A tryptophan sits on a helix of the target, a bacterial DUF2489 domain-containing protein, offering a broad aromatic face beside a glutamate. The binder is a 125-residue nanobody, whose binding loops are CDR1, CDR2 and CDR3.

Target sequence: MKMRHKEYIEKQRKRAANVAIGMLDGSIHYLEGAIELSSLRFEVGLPEDDKDFLAFTGVASEVDHLPIGAPRQYWSQEALYRHEPEIQQSIRWAKKISLSECKSIVARFNA

Starting binder: EVQLVESGGGLVQPGGSLTLSCAASGFLFRYFRRAWYRQAPGKKRELVAGISPTGRTKYMDSVKGRFTISRDNAKNSVYLQMNSLRAEDTAVYYCATSDFLGGRSRGDRERSLLWGQGTLVTVSS

Predicted complex (target, then binder):
């Protein structure tokens, strides 16, 4: 039981590092990655107030009105097109305020 | 520890101006929506103005054009510039932010808020 819990946390930490790496190199959509890192905040065995993950909770909260990731399937093509400028602006903003936290997550968990 | 400290309240005459300030200590609140609420005696606390991390603003109808919310992320502070004050603006004004320390729904803009102690604004002749 202890080994399974510790293994789960290590798996989630590795997932967080992989997501952050993909956000940095462009292989993962930055806002989709931010939403996933926000969810992982509770899974990585850290205090709830960890500043690196908390930055991504802030990003996820700010963009929750935009069609990002799976919710895009419920939007018309015209609506997706009309929101694309705001999505691009939000990516620029998110990188500006959270890039160092993204790099920190990689450094902490990329073994 | 997270603390919100309001300042700038006082007594002003109708038509006057006042600037409220709110400094946050502890974690950086620049990632979250900040807001001013107010509560007059015998009334419910109501949203006055809000500002998102990207600068999107929202105002209650009765203060539009008179009040301006702003934020300074470097100082971890939010401000409320109040112009053309009226007697009905008399209230205790509270700075608020999302309480993201307690759980998943804390990203919800209205359900879990952290509050300061408030600053009294009195508009009277």
């Amino acid at each position: 039981m202890k080994m399974r819990h510790k293994e789960y946390i290590e798996k989630q930490r590795k997932r967080a590092a992989n997501v952050a790496i993909g956000m940095l190199d462009g292989s993962i959509h930055y806002l989709e990655g931010a939403i996933e890192l926000s969810s992982l905040r509770f899974e990585v065995g850290l205090p709830e107030d960890d500043k690196d993950f908390l930055a991504f909770t802030g990003v996820a909260s700010e963009v929750d009105h935009l069609p990002i990731g799976a919710p895009r399937q419920y939007w018309s093509q015209e609506a997706l097109y009309r929101h694309e400028p705001e999505i691009q602006q939000s990516i620029r903003w998110a990188k500006k305020i959270s890039l160092s936290e993204c790099k920190s997550i990689v450094a902490r968990f990329n073994a | 520890e997270v603390q919100l400290v309001e300042s700038g309240g006082g007594l002003v005459q109708p038509g006057g101006s006042l600037t409220l300030s709110c400094a946050a200590s502890g974690f950086l609140f620049r990632y979250f929506r900040r807001a001013w609420y107010r509560q007059a005696p015998g009334k419910k606390r109501e949203l006055v103005a809000g500002i998102s991390p990207t600068g999107r603003t929202k105002y209650m109808d009765s203060v539009k054009g008179r009040f301006t919310i702003s934020r300074d992320n470097a100082k971890n502070s939010v401000y409320l510039q109040m112009n053309s004050l009226r007697a009905e603006d008399t209230a205790v004004y509270y700075c608020a932010t999302s309480d993201f320390l307690g759980g998943r729904s804390r990203g919800d803009r209205e359900r879990s808020l952290l509050w300061g102690q408030g600053t009294l604004v009195t508009v009277s002749s």

That tryptophan is target W93, and the glutamate is E62. CDR2 starts against both, CDR1 lies near target A55, G58 and I97, and CDR3 reaches target R41, D49 and L54. All structures and outcomes here are computed, with no experiment behind them. Every edit is to the binder, and each step is compared with the best design so far, called the working design.

## Step 1: P53A, G103L, G107L

In CDR2, P53 rests on target W93. In CDR3, G103 grazes target F42 and E48, while G107 has no lasting contact. With these edits, the binder is expected to bind about as tightly, so they are dropped. A53 adds a backbone hydrogen bond to target E62, but neither leucine finds a partner.

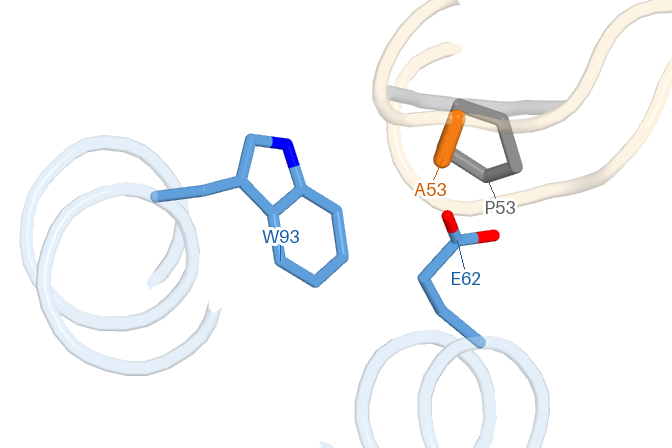
P53A beside target E62 and W93, with the old side chain gray, the new one orange and target residues blue. Each close-up shows one of several predicted models, with close polar atoms joined by dashes; only those that persist from model to model count as bonds in the text.

## Step 2: P53A, T54I

Binder P53 and T54 both touch target W93, and T54 hydrogen-bonds to target E62. The predicted outcome is a gain in binding, and both edits are kept. A53 again bonds to E62 through its backbone, which proline, lacking an amide hydrogen, cannot do. I54 gives up the hydroxyl bond but lies against target E62, Q89 and W93, while binder R56 reaches target E86 and S90. The larger nonpolar side chain probably suits the tryptophan.

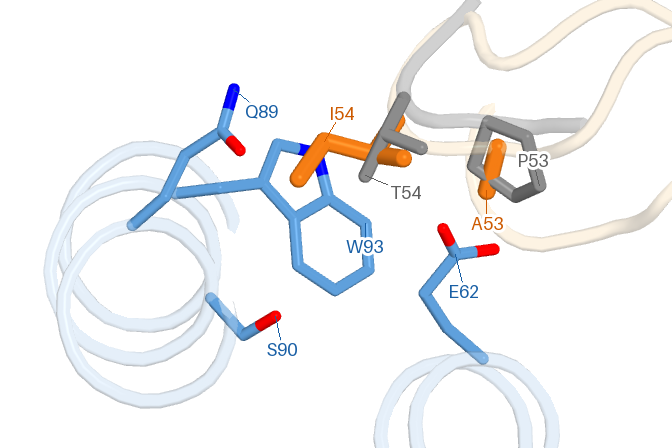
T54I and P53A with target E62, Q89, S90 and W93.

## Step 3: R104G

R104, in CDR3, only brushes target E48. The edit is predicted to render the binder less potent at binding, and is dropped. G104 has no stable contact, and binder R56 loses its bond to target S90. These contacts do not clearly explain the loss.

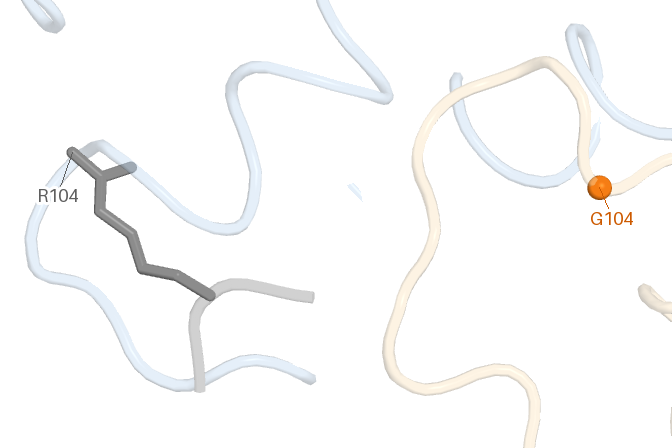
R104G, with the old binder laid onto the new pose and no target residue near enough to draw.

## Step 4: Y31F, F100P, G103L, S105R

Y31, in CDR1, touches target A55 and I97 and hydrogen-bonds to E101. In CDR3, F100 lies on target T57 and S61, the backbones of F100 and G103 bond to target R41 and E48 respectively, and S105 grazes target F42.

Predicted binding moves upward, and all four edits are kept. The pose shifts: F31 nestles among target A55, I97, S98 and E101, P100 meets target L54, and L103 takes over the contacts with target R41 and T57. G103L finds no partner in step 1, so its new role probably depends on the shift. No single edit can take the credit.

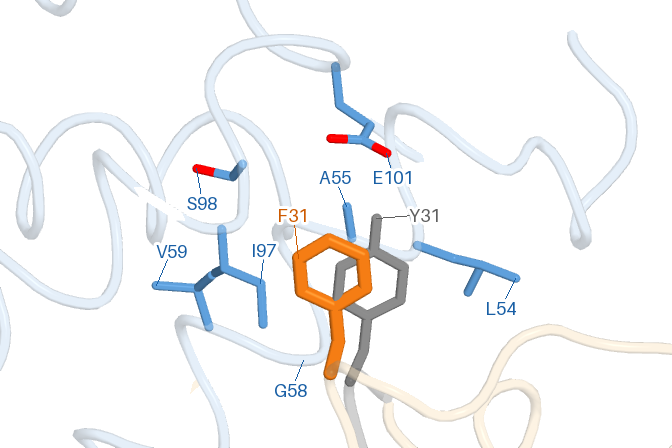
Y31F among target A55, I97, S98 and E101.

## Step 5: R30G, R33Y, R106V, R111H

In CDR1, R30 touches target I97 and forms a salt bridge with E101, while R33 bonds to target S61 and D64. In CDR3, R106 touches target I35 and bonds to the backbone of V63 and L66; R111 is unengaged. The modelled complex is far looser, and the edits are dropped. No reliable pose emerges. Removing several positive charges opposite an acidic surface is a plausible cause.

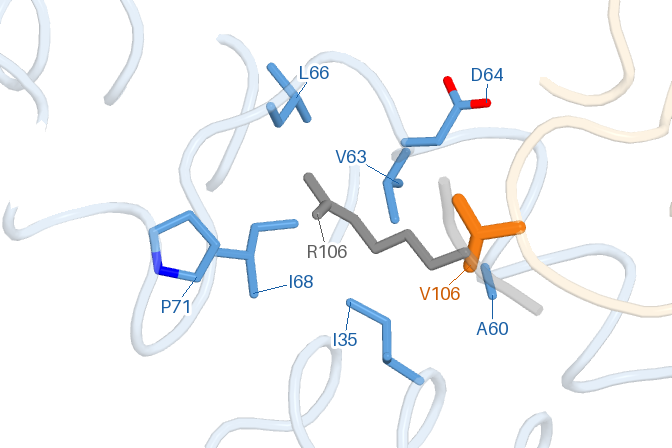
R106V with target I35, V63, D64 and L66.

## Step 6: I54T, R106N

Binder I54 lies against target E62, Q89 and W93, and R106 holds target I35, V63 and L66. If we introduce these edits, we expect looser binding, so neither stays. T54 regains its side-chain bond to E62 but loses Q89, and the shorter N106 loses its hold. Either change could be responsible.

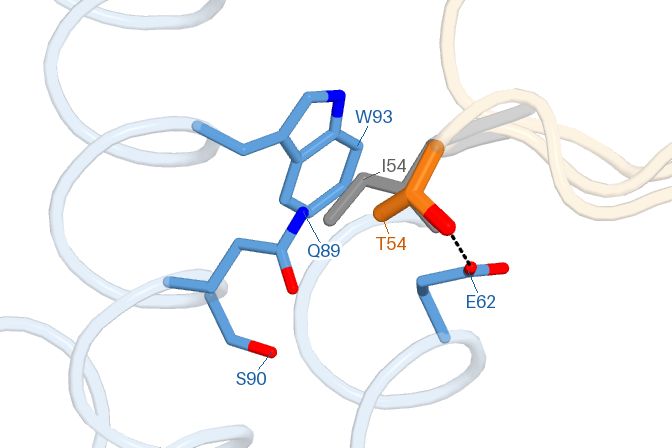
I54T beside target E62, Q89, S90 and W93.

## Step 7: F32H, L101I

F32, in CDR1, covers target G58, and L101, in CDR3, leans on target E48 and D49. With this pair, the binder is expected to bind far less tightly, and both are dropped. H32 makes no lasting contact, I101 keeps only E48, and binder P100 leaves target L54. Glycine exposes a flat patch of helix that may favor phenylalanine over polar histidine, though isoleucine's branching could also disturb CDR3.

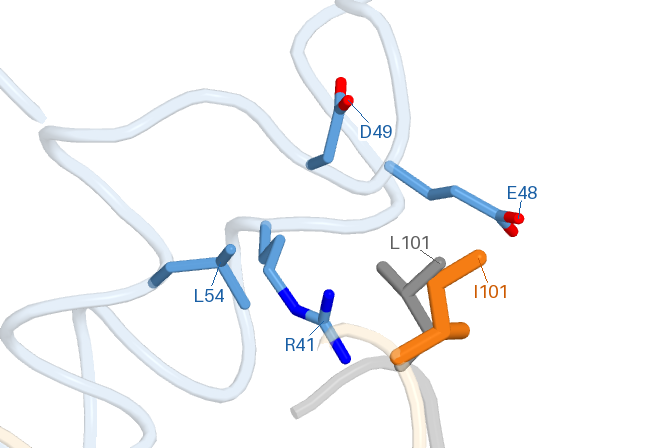
L101I with target R41, E48, D49 and L54.

## Step 8: R56K

R56, in CDR2, forms salt bridges with target E62 and E86. The computed outcome is no real change in binding, so arginine stays. K56 pairs only with E86, suggesting that the bridge to E62 is dispensable here.

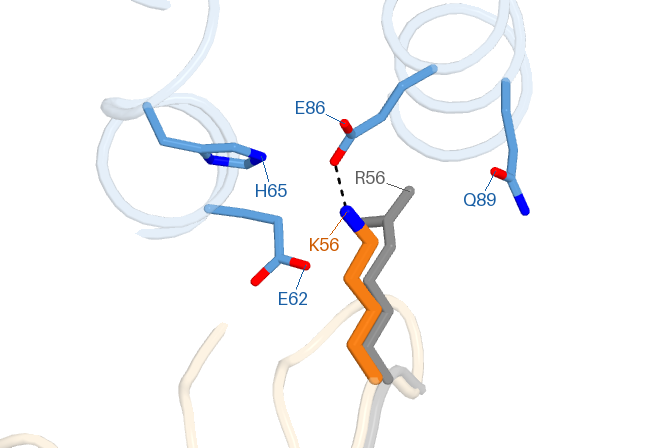
R56K with target E62, H65, E86 and Q89.

## Step 9: F31L

Binder F31 touches target A55, I97, S98 and E101. The edit is predicted to make the binder less potent at binding, and is dropped. L31 reaches only A55 and I97. Both side chains are nonpolar, so the ring's size and shape probably matter.

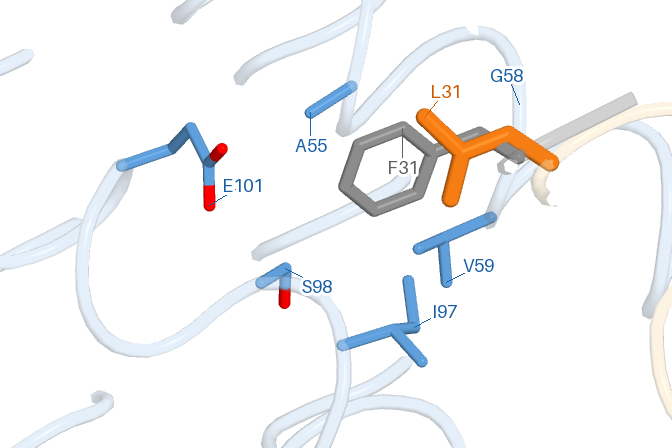
F31L among target A55, I97, S98 and E101.

## Step 10: F32W, G107R

Binder F32 sits on target G58, and G107 skims target D64. Predicted binding stays about level, and the working design stands. W32 spreads over target L54, T57 and G58, while R107 finds no partner. Binder L101 loses target E48 and L103 loses its bond to target R41, perhaps offsetting the wider coverage.

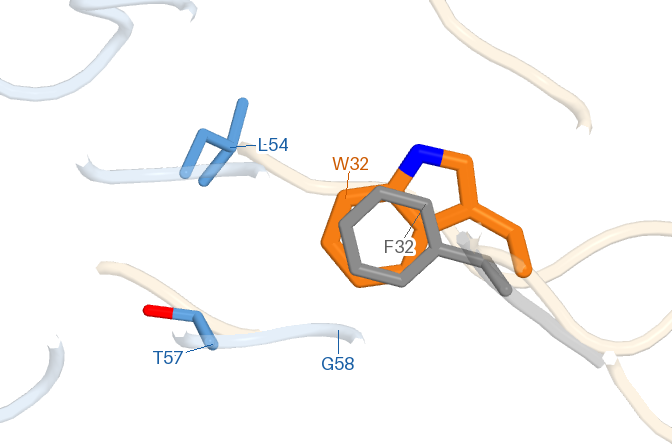
F32W with target L54, T57 and G58.

## Step 11: R30K, R56Y, L101Y, R105H

Binder R30 pairs with target E101, and R56 with target E62 and E86. Binder L101 touches target E48 and D49, and R105 grazes target S39. The complex is predicted to be looser, and the edits are dropped. K30 keeps only target I97, Y56 trades its salt bridges for contact with E86 and a hydrogen bond to target Q89, Y101 keeps only D49, and H105 is unengaged. Weaker charge pairing is a likely contributor.

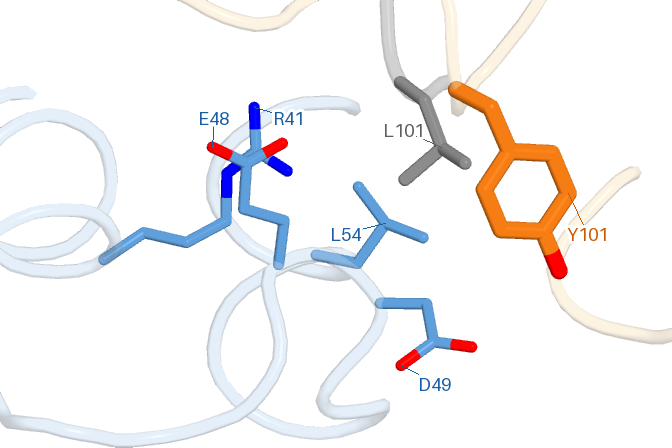
L101Y with target R41, E48, D49 and L54.

## Step 12: I54T

Binder I54, lying against target E62, Q89 and W93, now changes alone. If we introduce threonine, we expect looser binding, so isoleucine stays. T54 adds a hydrogen bond to E62 and loses Q89. Nonpolar coverage seems worth more here, perhaps because a hydroxyl must give up water to make its bond.

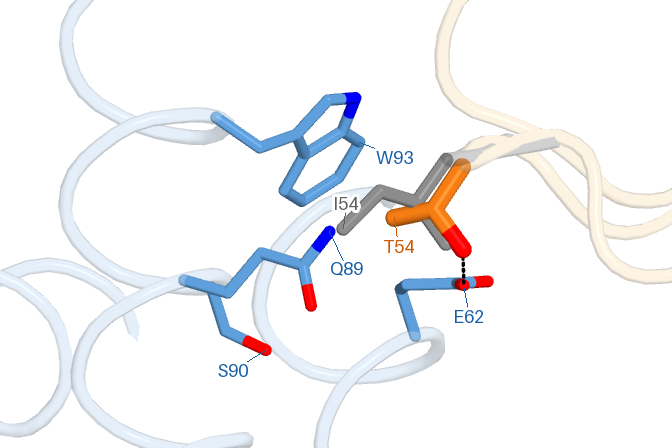
I54T with target E62, Q89, S90 and W93.

## Step 13: S98E

The binder's own S98, in CDR3, has no stable contact with the target. With S98E, the binder is expected to bind more tightly, and the edit is kept. E98 hydrogen-bonds to target S61, although binder I54 loses its backbone bond to target E62. The longer side chain probably spans a gap that serine cannot.

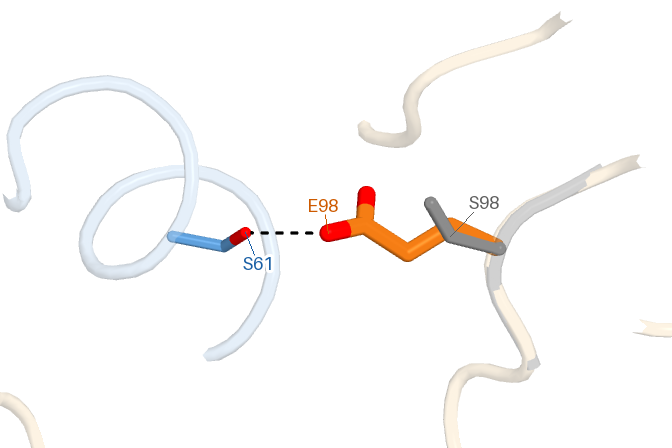
S98E beside target S61.

## Step 14: F31L, R33K, R106K

Binder F31 now touches target A55, V59, I97, S98 and E101. Binder R33 bonds to the side chain and backbone of target S61, while R106 no longer has a lasting contact. The predicted outcome is a large loss of binding, and the edits are dropped. L31 keeps only A55 and I97. K33 gains a salt bridge to target D64 but loses the S61 side chain, and K106 stays unengaged. The loss exceeds that in step 9, so the lysines may add to leucine's cost.

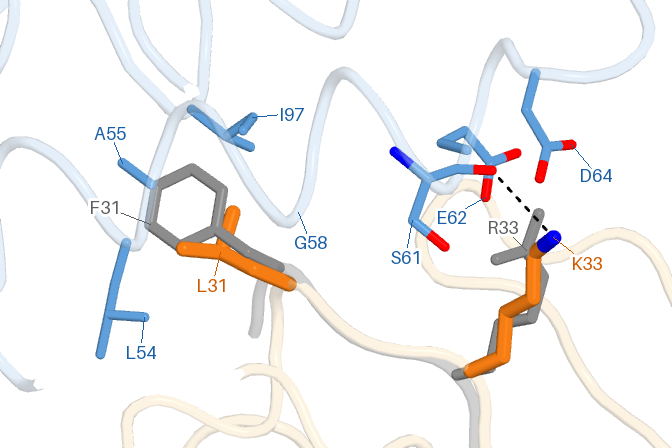
F31L and R33K with target A55, S61, D64 and I97.

## Step 15: F29V, D99N, R104G

Neither F29 in CDR1 nor D99 in CDR3 holds the target, and R104 only brushes target F42. These edits are predicted to render the binder more potent at binding, and all are kept. The new residues make no firmer contacts, but binder R105 gains a salt bridge to target E48, perhaps through a change in loop shape. R104G alone is unfavorable in step 3, so its effect may depend on context or be outweighed here.

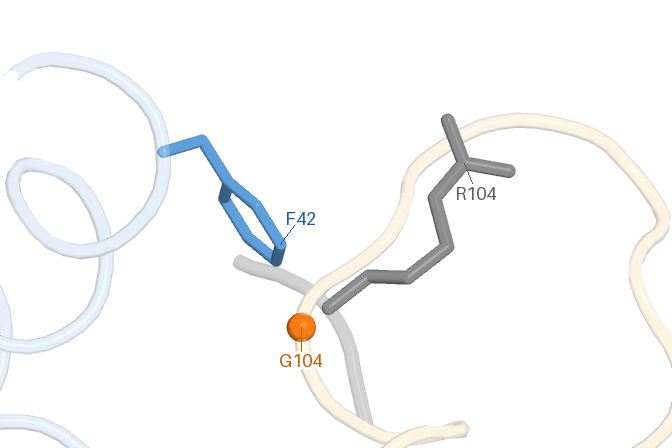
R104G near target F42.

## Step 16: R30K, R111E

Binder R30 touches target I97 and pairs with E101, while R111 skims target S61 and D64. Predicted binding moves neither clearly up nor down, so the working design stands. K30 keeps I97 but loses the salt bridge, and E111 is unengaged. That bridge appears inessential in this setting.

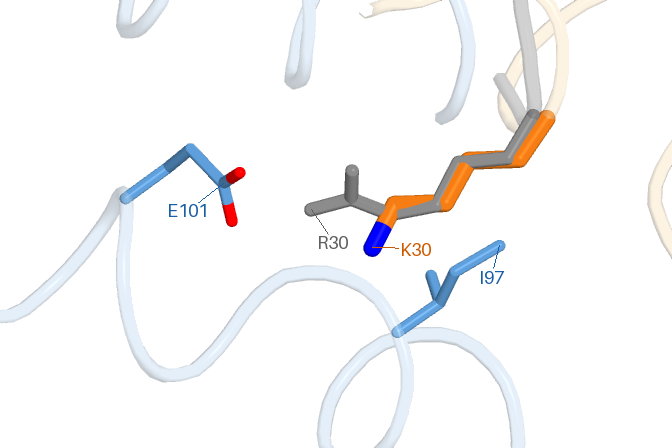
R30K with target I97 and E101.

## What the target wants

The best design is the one from step 15, predicted to bind far better than the start, with a confidently modelled interface. It carries F29V, Y31F, P53A, T54I, S98E, D99N, F100P, G103L, R104G and S105R.

Final binder: EVQLVESGGGLVQPGGSLTLSCAASGFLVRFFRRAWYRQAPGKKRELVAGISAIGRTKYMDSVKGRFTISRDNAKNSVYLQMNSLRAEDTAVYYCATENPLGLGRRGDRERSLLWGQGTLVTVSS

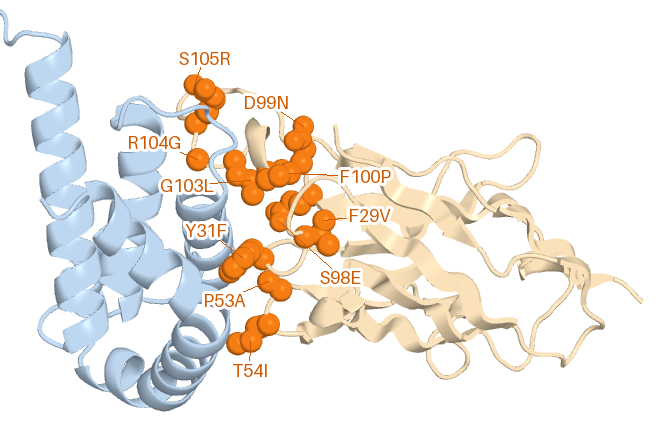
The final complex, with the target pale blue, the binder pale orange and side chains that differ from the start as orange spheres.

In CDR1, the predictions favor phenylalanine at 31 against target A55, V59 and I97, a large aromatic at 32 over target G58, and arginine at 33 bonding to target S61. In CDR2, they favor alanine at 53 and isoleucine at 54 against target W93 and E62, with a positive side chain at 56 for target E86.

In CDR3, they favor nonpolar P100, L101 and L103 around target D49, L54 and T57, and R105 near target E48, though none is tested alone. Glutamate at binder position 98 is also favored, although its bond to target S61 does not persist in the final model.

The predictions argue against shrinking binder F31 to leucine or trading I54 for threonine. Combined edits also caution against histidine at 32 with isoleucine at 101, and against replacing several interface arginines at once.